User: The target is a helix-turn-helix transcriptional regulator from Sutterella wadsworthensis. Its site spans loops and helices, and the binder is an antibody Fv.

Target: MTQTEHQQLKDYEFLRPAEAALYMRIGRTTLWRWAKERKSFPKPIKMGSTVTVFRRSELDAYLKSLEGERLAAS

Starting Fv: VH: EVQLVESGGGLVQPGGSLRLSCAASGFTISSYYMHWVRQSPGKGLEWVARIHTGYGDTRYADSVKGRFTISADTSKNTAYLQMNSLRAEDTAIYYCSREGSGSVVALAYWGQGTLVTVSS VL: DIQMTQSPILLSASVGDRVTITCRASQDIYNFLAWYQQRTNGSPRLLIYSASKLQSGVPSRFSGSRSGTDFTLTISSLQPEDEADYYCQQSVSSPLTFGAGTKVEIK

Structure prediction before any mutation:
Amino acid sequence: MTQTEHQQLKDYEFLRPAEAALYMRIGRTTLWRWAKERKSFPKPIKMGSTVTVFRRSELDAYLKSLEGERLAAS
Amino acid sequence: EVQLVESGGGLVQPGGSLRLSCAASGFTISSYYMHWVRQSPGKGLEWVARIHTGYGDTRYADSVKGRFTISADTSKNTAYLQMNSLRAEDTAIYYCSREGSGSVVALAYWGQGTLVTVSS
Amino acid sequence: DIQMTQSPILLSASVGDRVTITCRASQDIYNFLAWYQQRTNGSPRLLIYSASKLQSGVPSRFSGSRSGTDFTLTISSLQPEDEADYYCQQSVSSPLTFGAGTKVEIK
């Protein structure tokens, strides 16, 4: 994902799974695995039977928590 | 049950400052998005700011950026709106509101509002 | 910013009538649309979230629907206590924005 594409996603509050994966710089399979396995990972929001989204501010908070964990480990 | 009670409104001169409080009960404010929304005859309902202390998230309307600060004190379960450099166009009833839980991405609970009047 | 255009501004109807209020978003907001009721001297009250989902405690005569960027609030049989202002609101992006409102009057 280019810097411009990532910056455009910052304007959205809710991201579809493909967009959320791009925003997080991970694969879709990894996105869903983290959502299922990691208690600290943001829970997806279901918008009817066929639409699922992630809240960007929660993704940002999660990414920030990983940065703090990395620094503490070093 | 969920209750929100705003206070701190009143009459203030242009350029003045005021701090609004939103006392919350029935839930822990750090677990939810809290919003301030104002209402005036000229502009109708206008979103002002939001905070989620758990996620460290704050956002402001452009009309109040640099002048207003949203904050919360989790020990008092209270959200605040510090309003500085007040203008006549800030005159409104100010409501605090809480988003719903889970998939309820809407302003599910509202207080009764507190009136702010900015006048010479 | 996403503009929410509400119509009509004023609606006058009789008890028992089916009432329809519309709201159009200036861009795609998916299902992130809420409807609020505000009675005279009252605070806003959430009626519908996610375009079509009824909030707990709201009478079933209220319903919401979506067609693209057009959203509709319907009151299937207007009651005297439904006399109020009604607002739509998008929550897909900051700033959150409201429609200008629809006043519903009883004839």

How do they meet?

Model: The heavy chain (HC) faces charged target residues E13, R55 and E58, while the light chain (LC) covers hydrophobic F14, M47 and V53. Numbering is sequential along each chain, and residues without HC or LC belong to the target. All structures and binding outcomes here are computed, not measured.

User: What does HC D57S + HC S103N do?

Model: Predicted affinity rises sharply, and this candidate becomes the incumbent, the design that further changes build on. HC S103 only grazes I45 and K46, whereas asparagine rests against K46 and hydrogen-bonds to its backbone. HC D57S removes a negative charge near target S57, and HC Y33 gains a hydrogen bond to E58. Both changes may contribute.

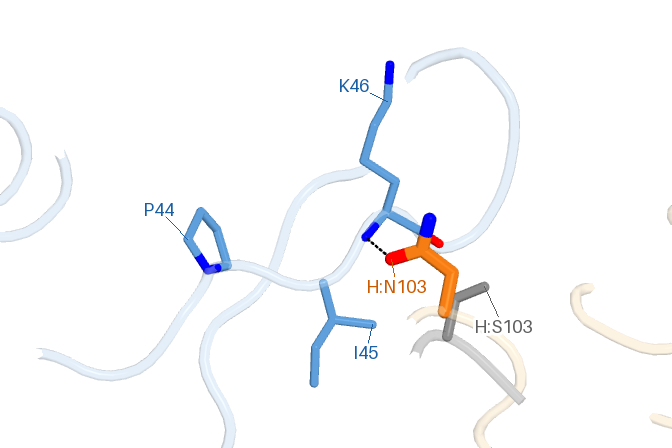
HC S103N is shown by P44, I45 and K46, with the old side chain gray, the new one orange and target residues blue. In every panel, a dashed line is a polar contact in that particular model; the text follows the consensus of the predictions, so the two can differ.

User: And HC Y55D + LC S91R?

Model: Predicted binding is about level, so the incumbent stays. Aspartate keeps the tyrosine's contact with A61 but loses E58. LC S91 skims E13 and F14, while arginine brings a positive charge near R55. A new hydrogen bond from HC R59 to the K10 backbone may offset these drawbacks.

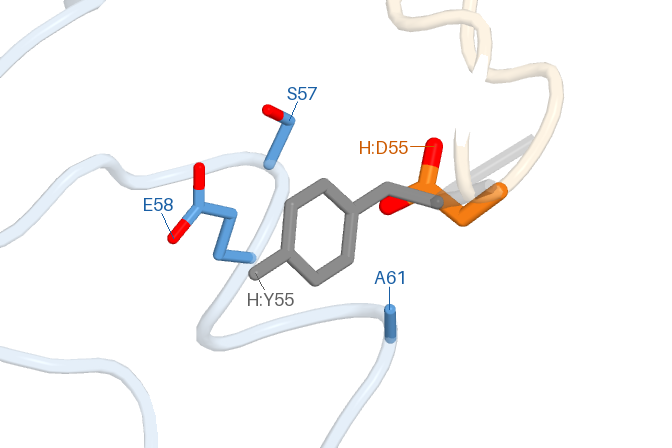
HC Y55D is shown with target S57, E58 and A61.

User: What about HC A106G?

Model: Predicted affinity hardly moves, and the change is dropped. Neither residue steadily touches the target from this CDR-H3 position. Elsewhere, HC V105 leaves I45, while hydrogen bonds to K10 and E13 appear.

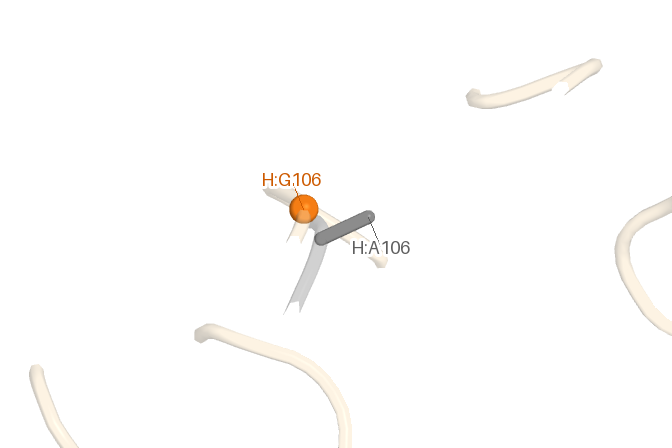
HC A106G has no target residue close enough to draw.

User: How does LC F32I fare?

Model: It is predicted to bind better and is carried forward. Isoleucine in CDR-L1 keeps the ring's contacts with F14 and M47 but gives up V53. Hydrogen bonds form from LC Q27 to Y12, LC S93 to the D11 backbone and HC R59 to the K10 backbone, although CDR-H3 loses some packing. The smaller side chain may let the light chain settle more favorably.

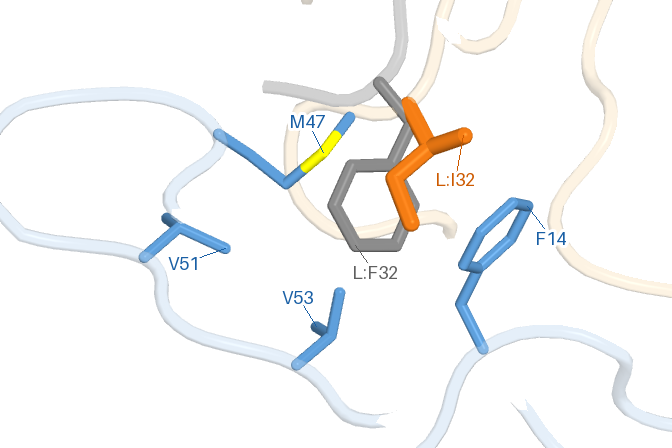
LC F32I is shown among F14, M47, V51 and V53.

User: What happens with HC Y33N + LC I32V?

Model: This candidate is a far poorer predicted binder and is set aside. HC Y33 lies against R55 and hydrogen-bonds to target S57 and E58, whereas asparagine scarcely reaches R55. Valine retains isoleucine's contacts with F14 and M47, so losing the tyrosine is the likelier cause, though it is not isolated.

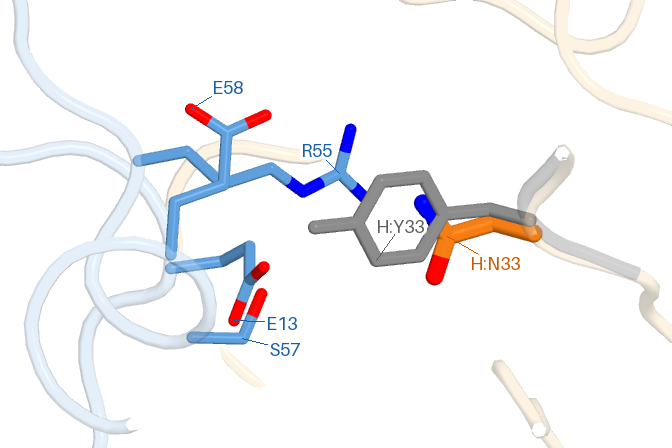
HC Y33N is shown with target E13, R55, S57 and E58.

User: And LC S91W?

Model: Predicted binding is much the same, so serine stays. Despite its bulk, tryptophan only brushes E13 and F14, as serine does, plus R55. HC N103 gains packing and LC V92 a backbone bond, but hydrogen bonds to Y12 and D11 disappear.

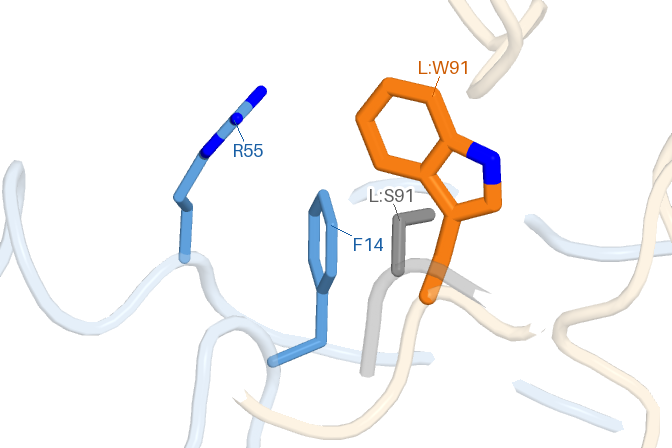
LC S91W is shown beside F14 and R55.

User: What about LC S91N?

Model: Predicted affinity holds steady, and the incumbent remains. Asparagine makes the same glancing contacts with E13 and F14 as serine.

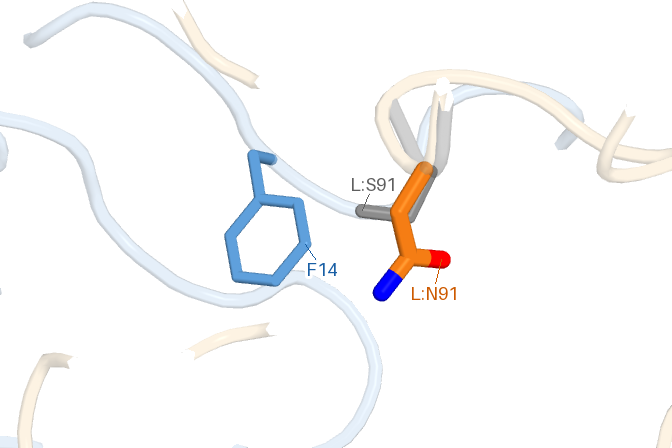
LC S91N is shown beside F14.

User: What does HC Y55R + LC V92N do?

Model: It is predicted to diminish binding greatly and is discarded. Arginine keeps the tyrosine's packing against E58 and A61 and adds a salt bridge to E58, while asparagine preserves valine's backbone bond to E13. Hydrogen bonds to K10 and Y12 vanish, but CDR-H3 gains packing. The contacts do not explain so large a fall.

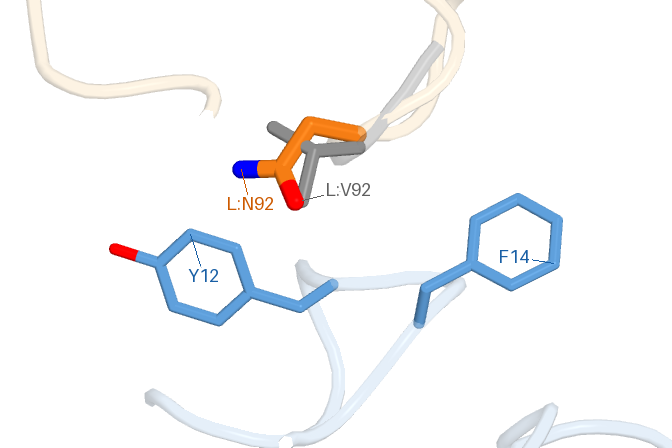
LC V92N is shown with Y12 and F14.

User: And HC G54R + LC N31G?

Model: The pair is predicted to bind about equally and is not kept. HC position 54 has no stable contact either way. Glycine gives up LC N31's hydrogen bond to the M47 backbone and its contact with V51, perhaps balanced by new packing elsewhere against I45 and Y12.

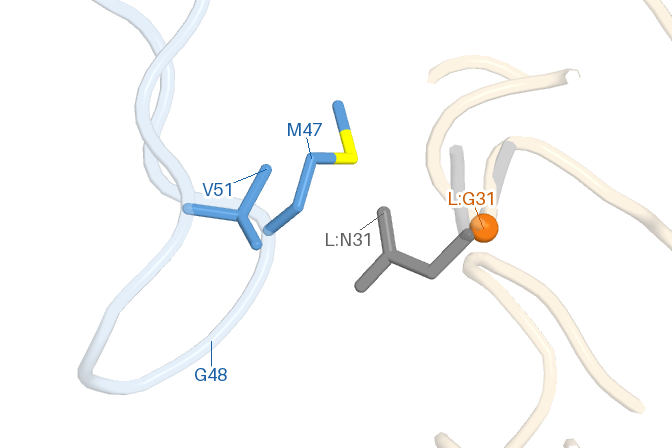
LC N31G is shown near M47, G48 and V51.

User: How does HC R50N + HC R59Y fare?

Model: Predicted affinity falls steeply, so both CDR-H2 arginines stay. HC R50 forms a salt bridge with E13, while the shorter, neutral asparagine loses touch with the target. Tyrosine trades HC R59's bond to the K10 backbone for packing and a hydrogen bond with R56. Losing the salt bridge plausibly outweighs relief from repulsion near R55 and R56.

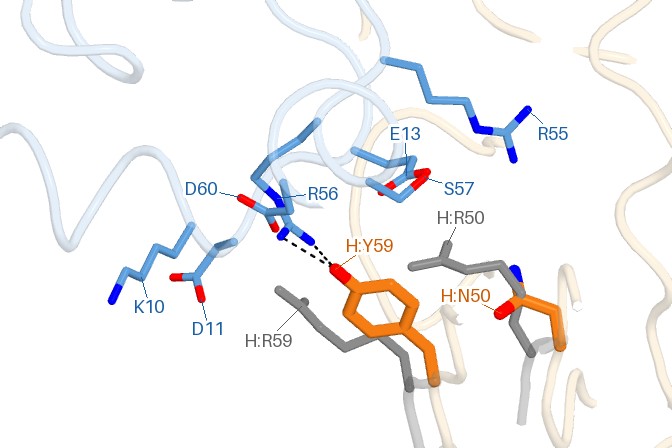
HC R50N + HC R59Y is shown with target residues including K10, E13, R55 and R56.

User: What about HC Y33R + HC R59E?

Model: This is expected to be a much weaker binder, and the incumbent stands. Arginine bridges to E58 and glutamate to R56, but each also meets a like charge, R55 and E13 respectively. The old hydrogen bonds to target S57 and K10 are gone. On this mixed-charge surface, the new pairings may cost more than they return.

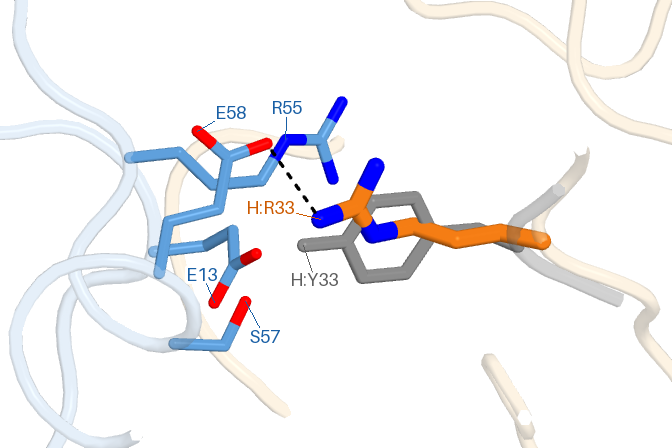
HC Y33R is shown with target E13, R55, S57 and E58.

User: And HC S57E + LC Y30M?

Model: Predicted binding is essentially unchanged, and neither is adopted. Where serine only grazes target S57, glutamate packs there and pairs with R56, but sits near acidic E13. Methionine keeps the tyrosine's R16 contact and exchanges its E19 hydrogen bond for hydrophobic contact with V51 and V53. These trades may cancel.

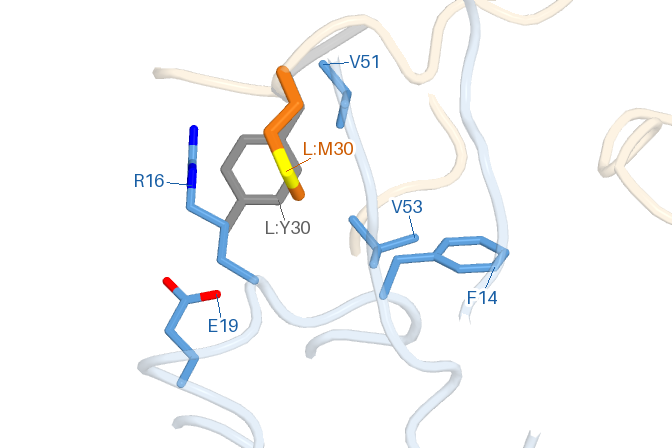
LC Y30M is shown among F14, R16, E19, V51 and V53.

User: What does the reversal HC S57D do?

Model: It is predicted to bind worse, so serine stays. Aspartate sits more snugly against target S57 but approaches acidic D60, and LC Q27 loses its bond to Y12. Repulsion is a plausible cause, with the longer glutamate perhaps tolerated because it reaches R56. This suggests HC D57S contributes to the first candidate's gain.

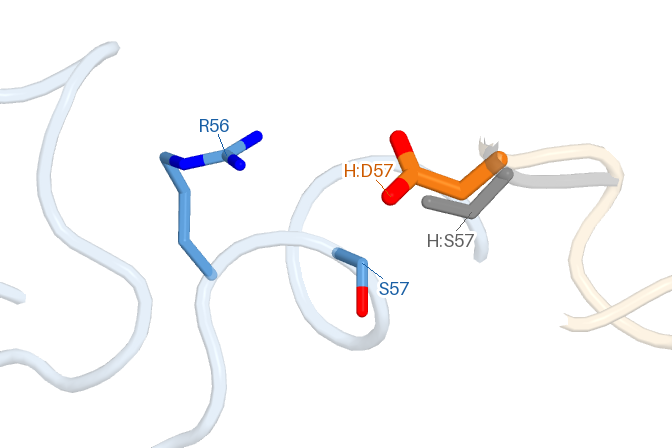
HC S57D is shown beside target R56 and S57.

User: What happens with LC S94F + LC P95R?

Model: The pair is predicted to boost binding and becomes the incumbent. Phenylalanine keeps serine's backbone bond to D11 and adds packing there. Proline has no lasting contact, whereas arginine lies against D11 and forms a salt bridge. The light chain also gains contacts with Y12 and F14, while HC R59 loses its K10 bond and repulsion near R56 eases. Neither CDR-L3 change can take sole credit.

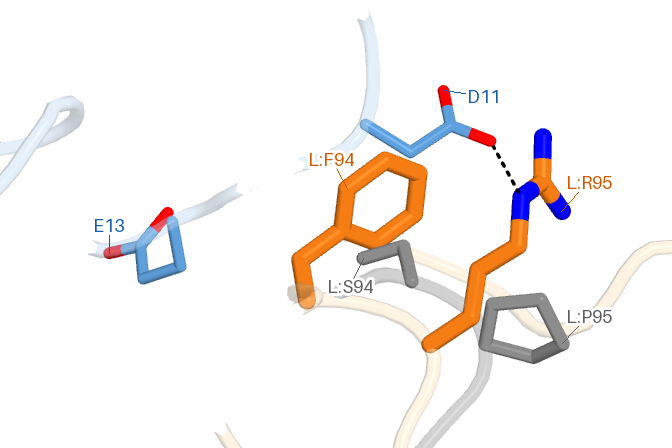
LC S94F + LC P95R is shown with D11 and E13.

User: How does LC S91N fare on this background?

Model: Predicted affinity again stays level, and serine is retained. Both small polar residues merely skim E13 and F14.

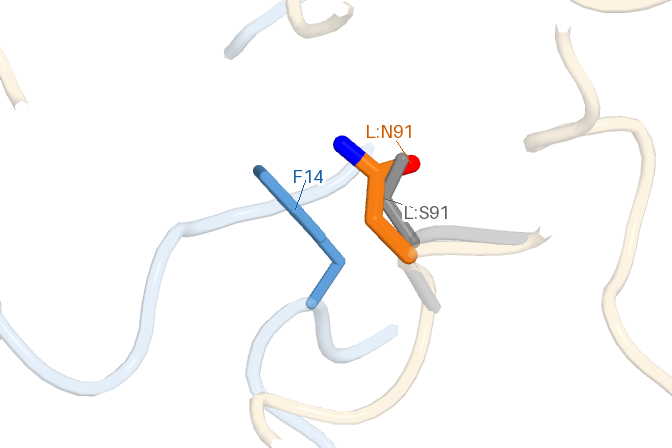
LC S91N is shown next to F14.

User: And LC V92M?

Model: It is a comparable predicted binder and is not kept. Methionine preserves valine's Y12 packing and backbone bond to E13, but not the bond to F14. Other contacts with Y12 and D11 are lost, possibly offset by heavy-chain gains at E58 and I45.

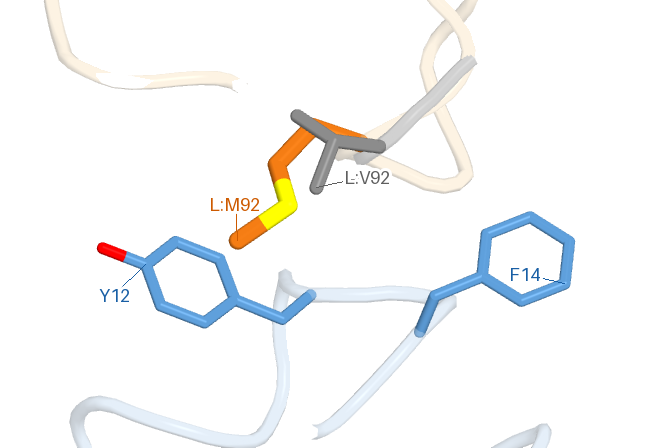
LC V92M is shown with Y12 and F14.

User: What about LC Q27T?

Model: Predicted binding is about the same, so glutamine stays. The shorter threonine loses the hydrogen bond to Y12 and only brushes it, suggesting that this bond matters little here.

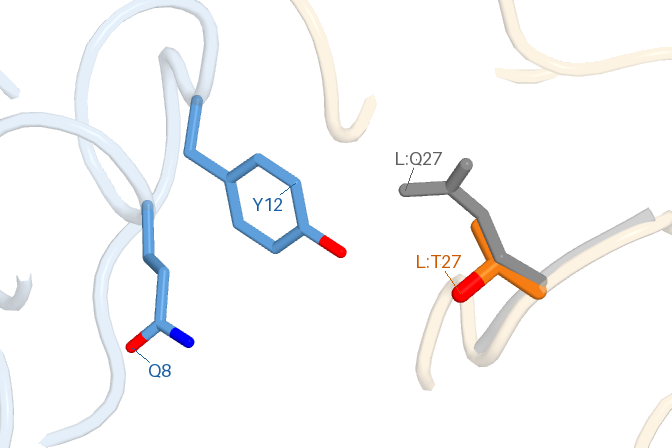
LC Q27T is shown near Q8 and Y12.

User: Which design comes out best?

Model: The one carrying HC D57S + HC S103N + LC F32I + LC S94F + LC P95R, which is expected to be a far stronger binder than the start.

Final Fv: VH: EVQLVESGGGLVQPGGSLRLSCAASGFTISSYYMHWVRQSPGKGLEWVARIHTGYGSTRYADSVKGRFTISADTSKNTAYLQMNSLRAEDTAIYYCSREGSGNVVALAYWGQGTLVTVSS VL: DIQMTQSPILLSASVGDRVTITCRASQDIYNILAWYQQRTNGSPRLLIYSASKLQSGVPSRFSGSRSGTDFTLTISSLQPEDEADYYCQQSVSFRLTFGAGTKVEIK

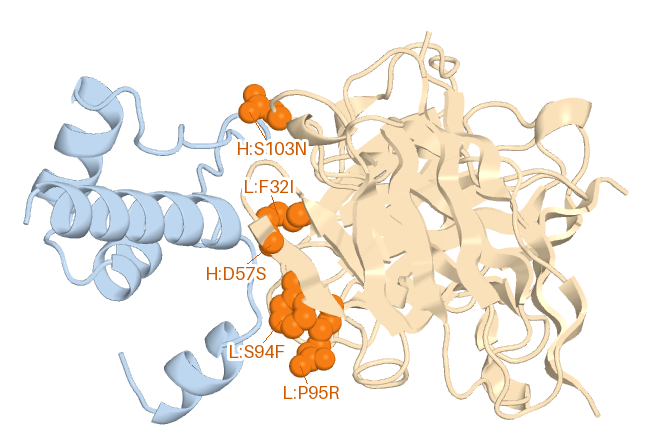
The final complex shows the target in pale blue and the binder in pale orange, with changed side chains as orange spheres.

User: What does this target want from a binder?

Model: On the charged patch, the predictions favor an aromatic hydrogen-bonding residue, HC Y33, against R55 and target S57, with HC R50 pairing with E13. HC E99 pairs with R55 but is never varied. They also favor a small neutral residue at HC 57 and an amide at HC 103 that reaches the K46 backbone.

On the light chain, they favor hydrophobic LC I32 against F14 and M47, and the aromatic and basic pair LC F94 and LC R95 at D11, alongside CDR-L3 backbone bonds. LC 91 tolerates varied side chains without predicted gain.

They disfavor aspartate at HC 57, the paired changes that remove HC Y33 or HC R50, and HC Y55R + LC V92N. An added salt bridge does not reliably raise predicted affinity, so check the neighboring charges and the contacts it displaces.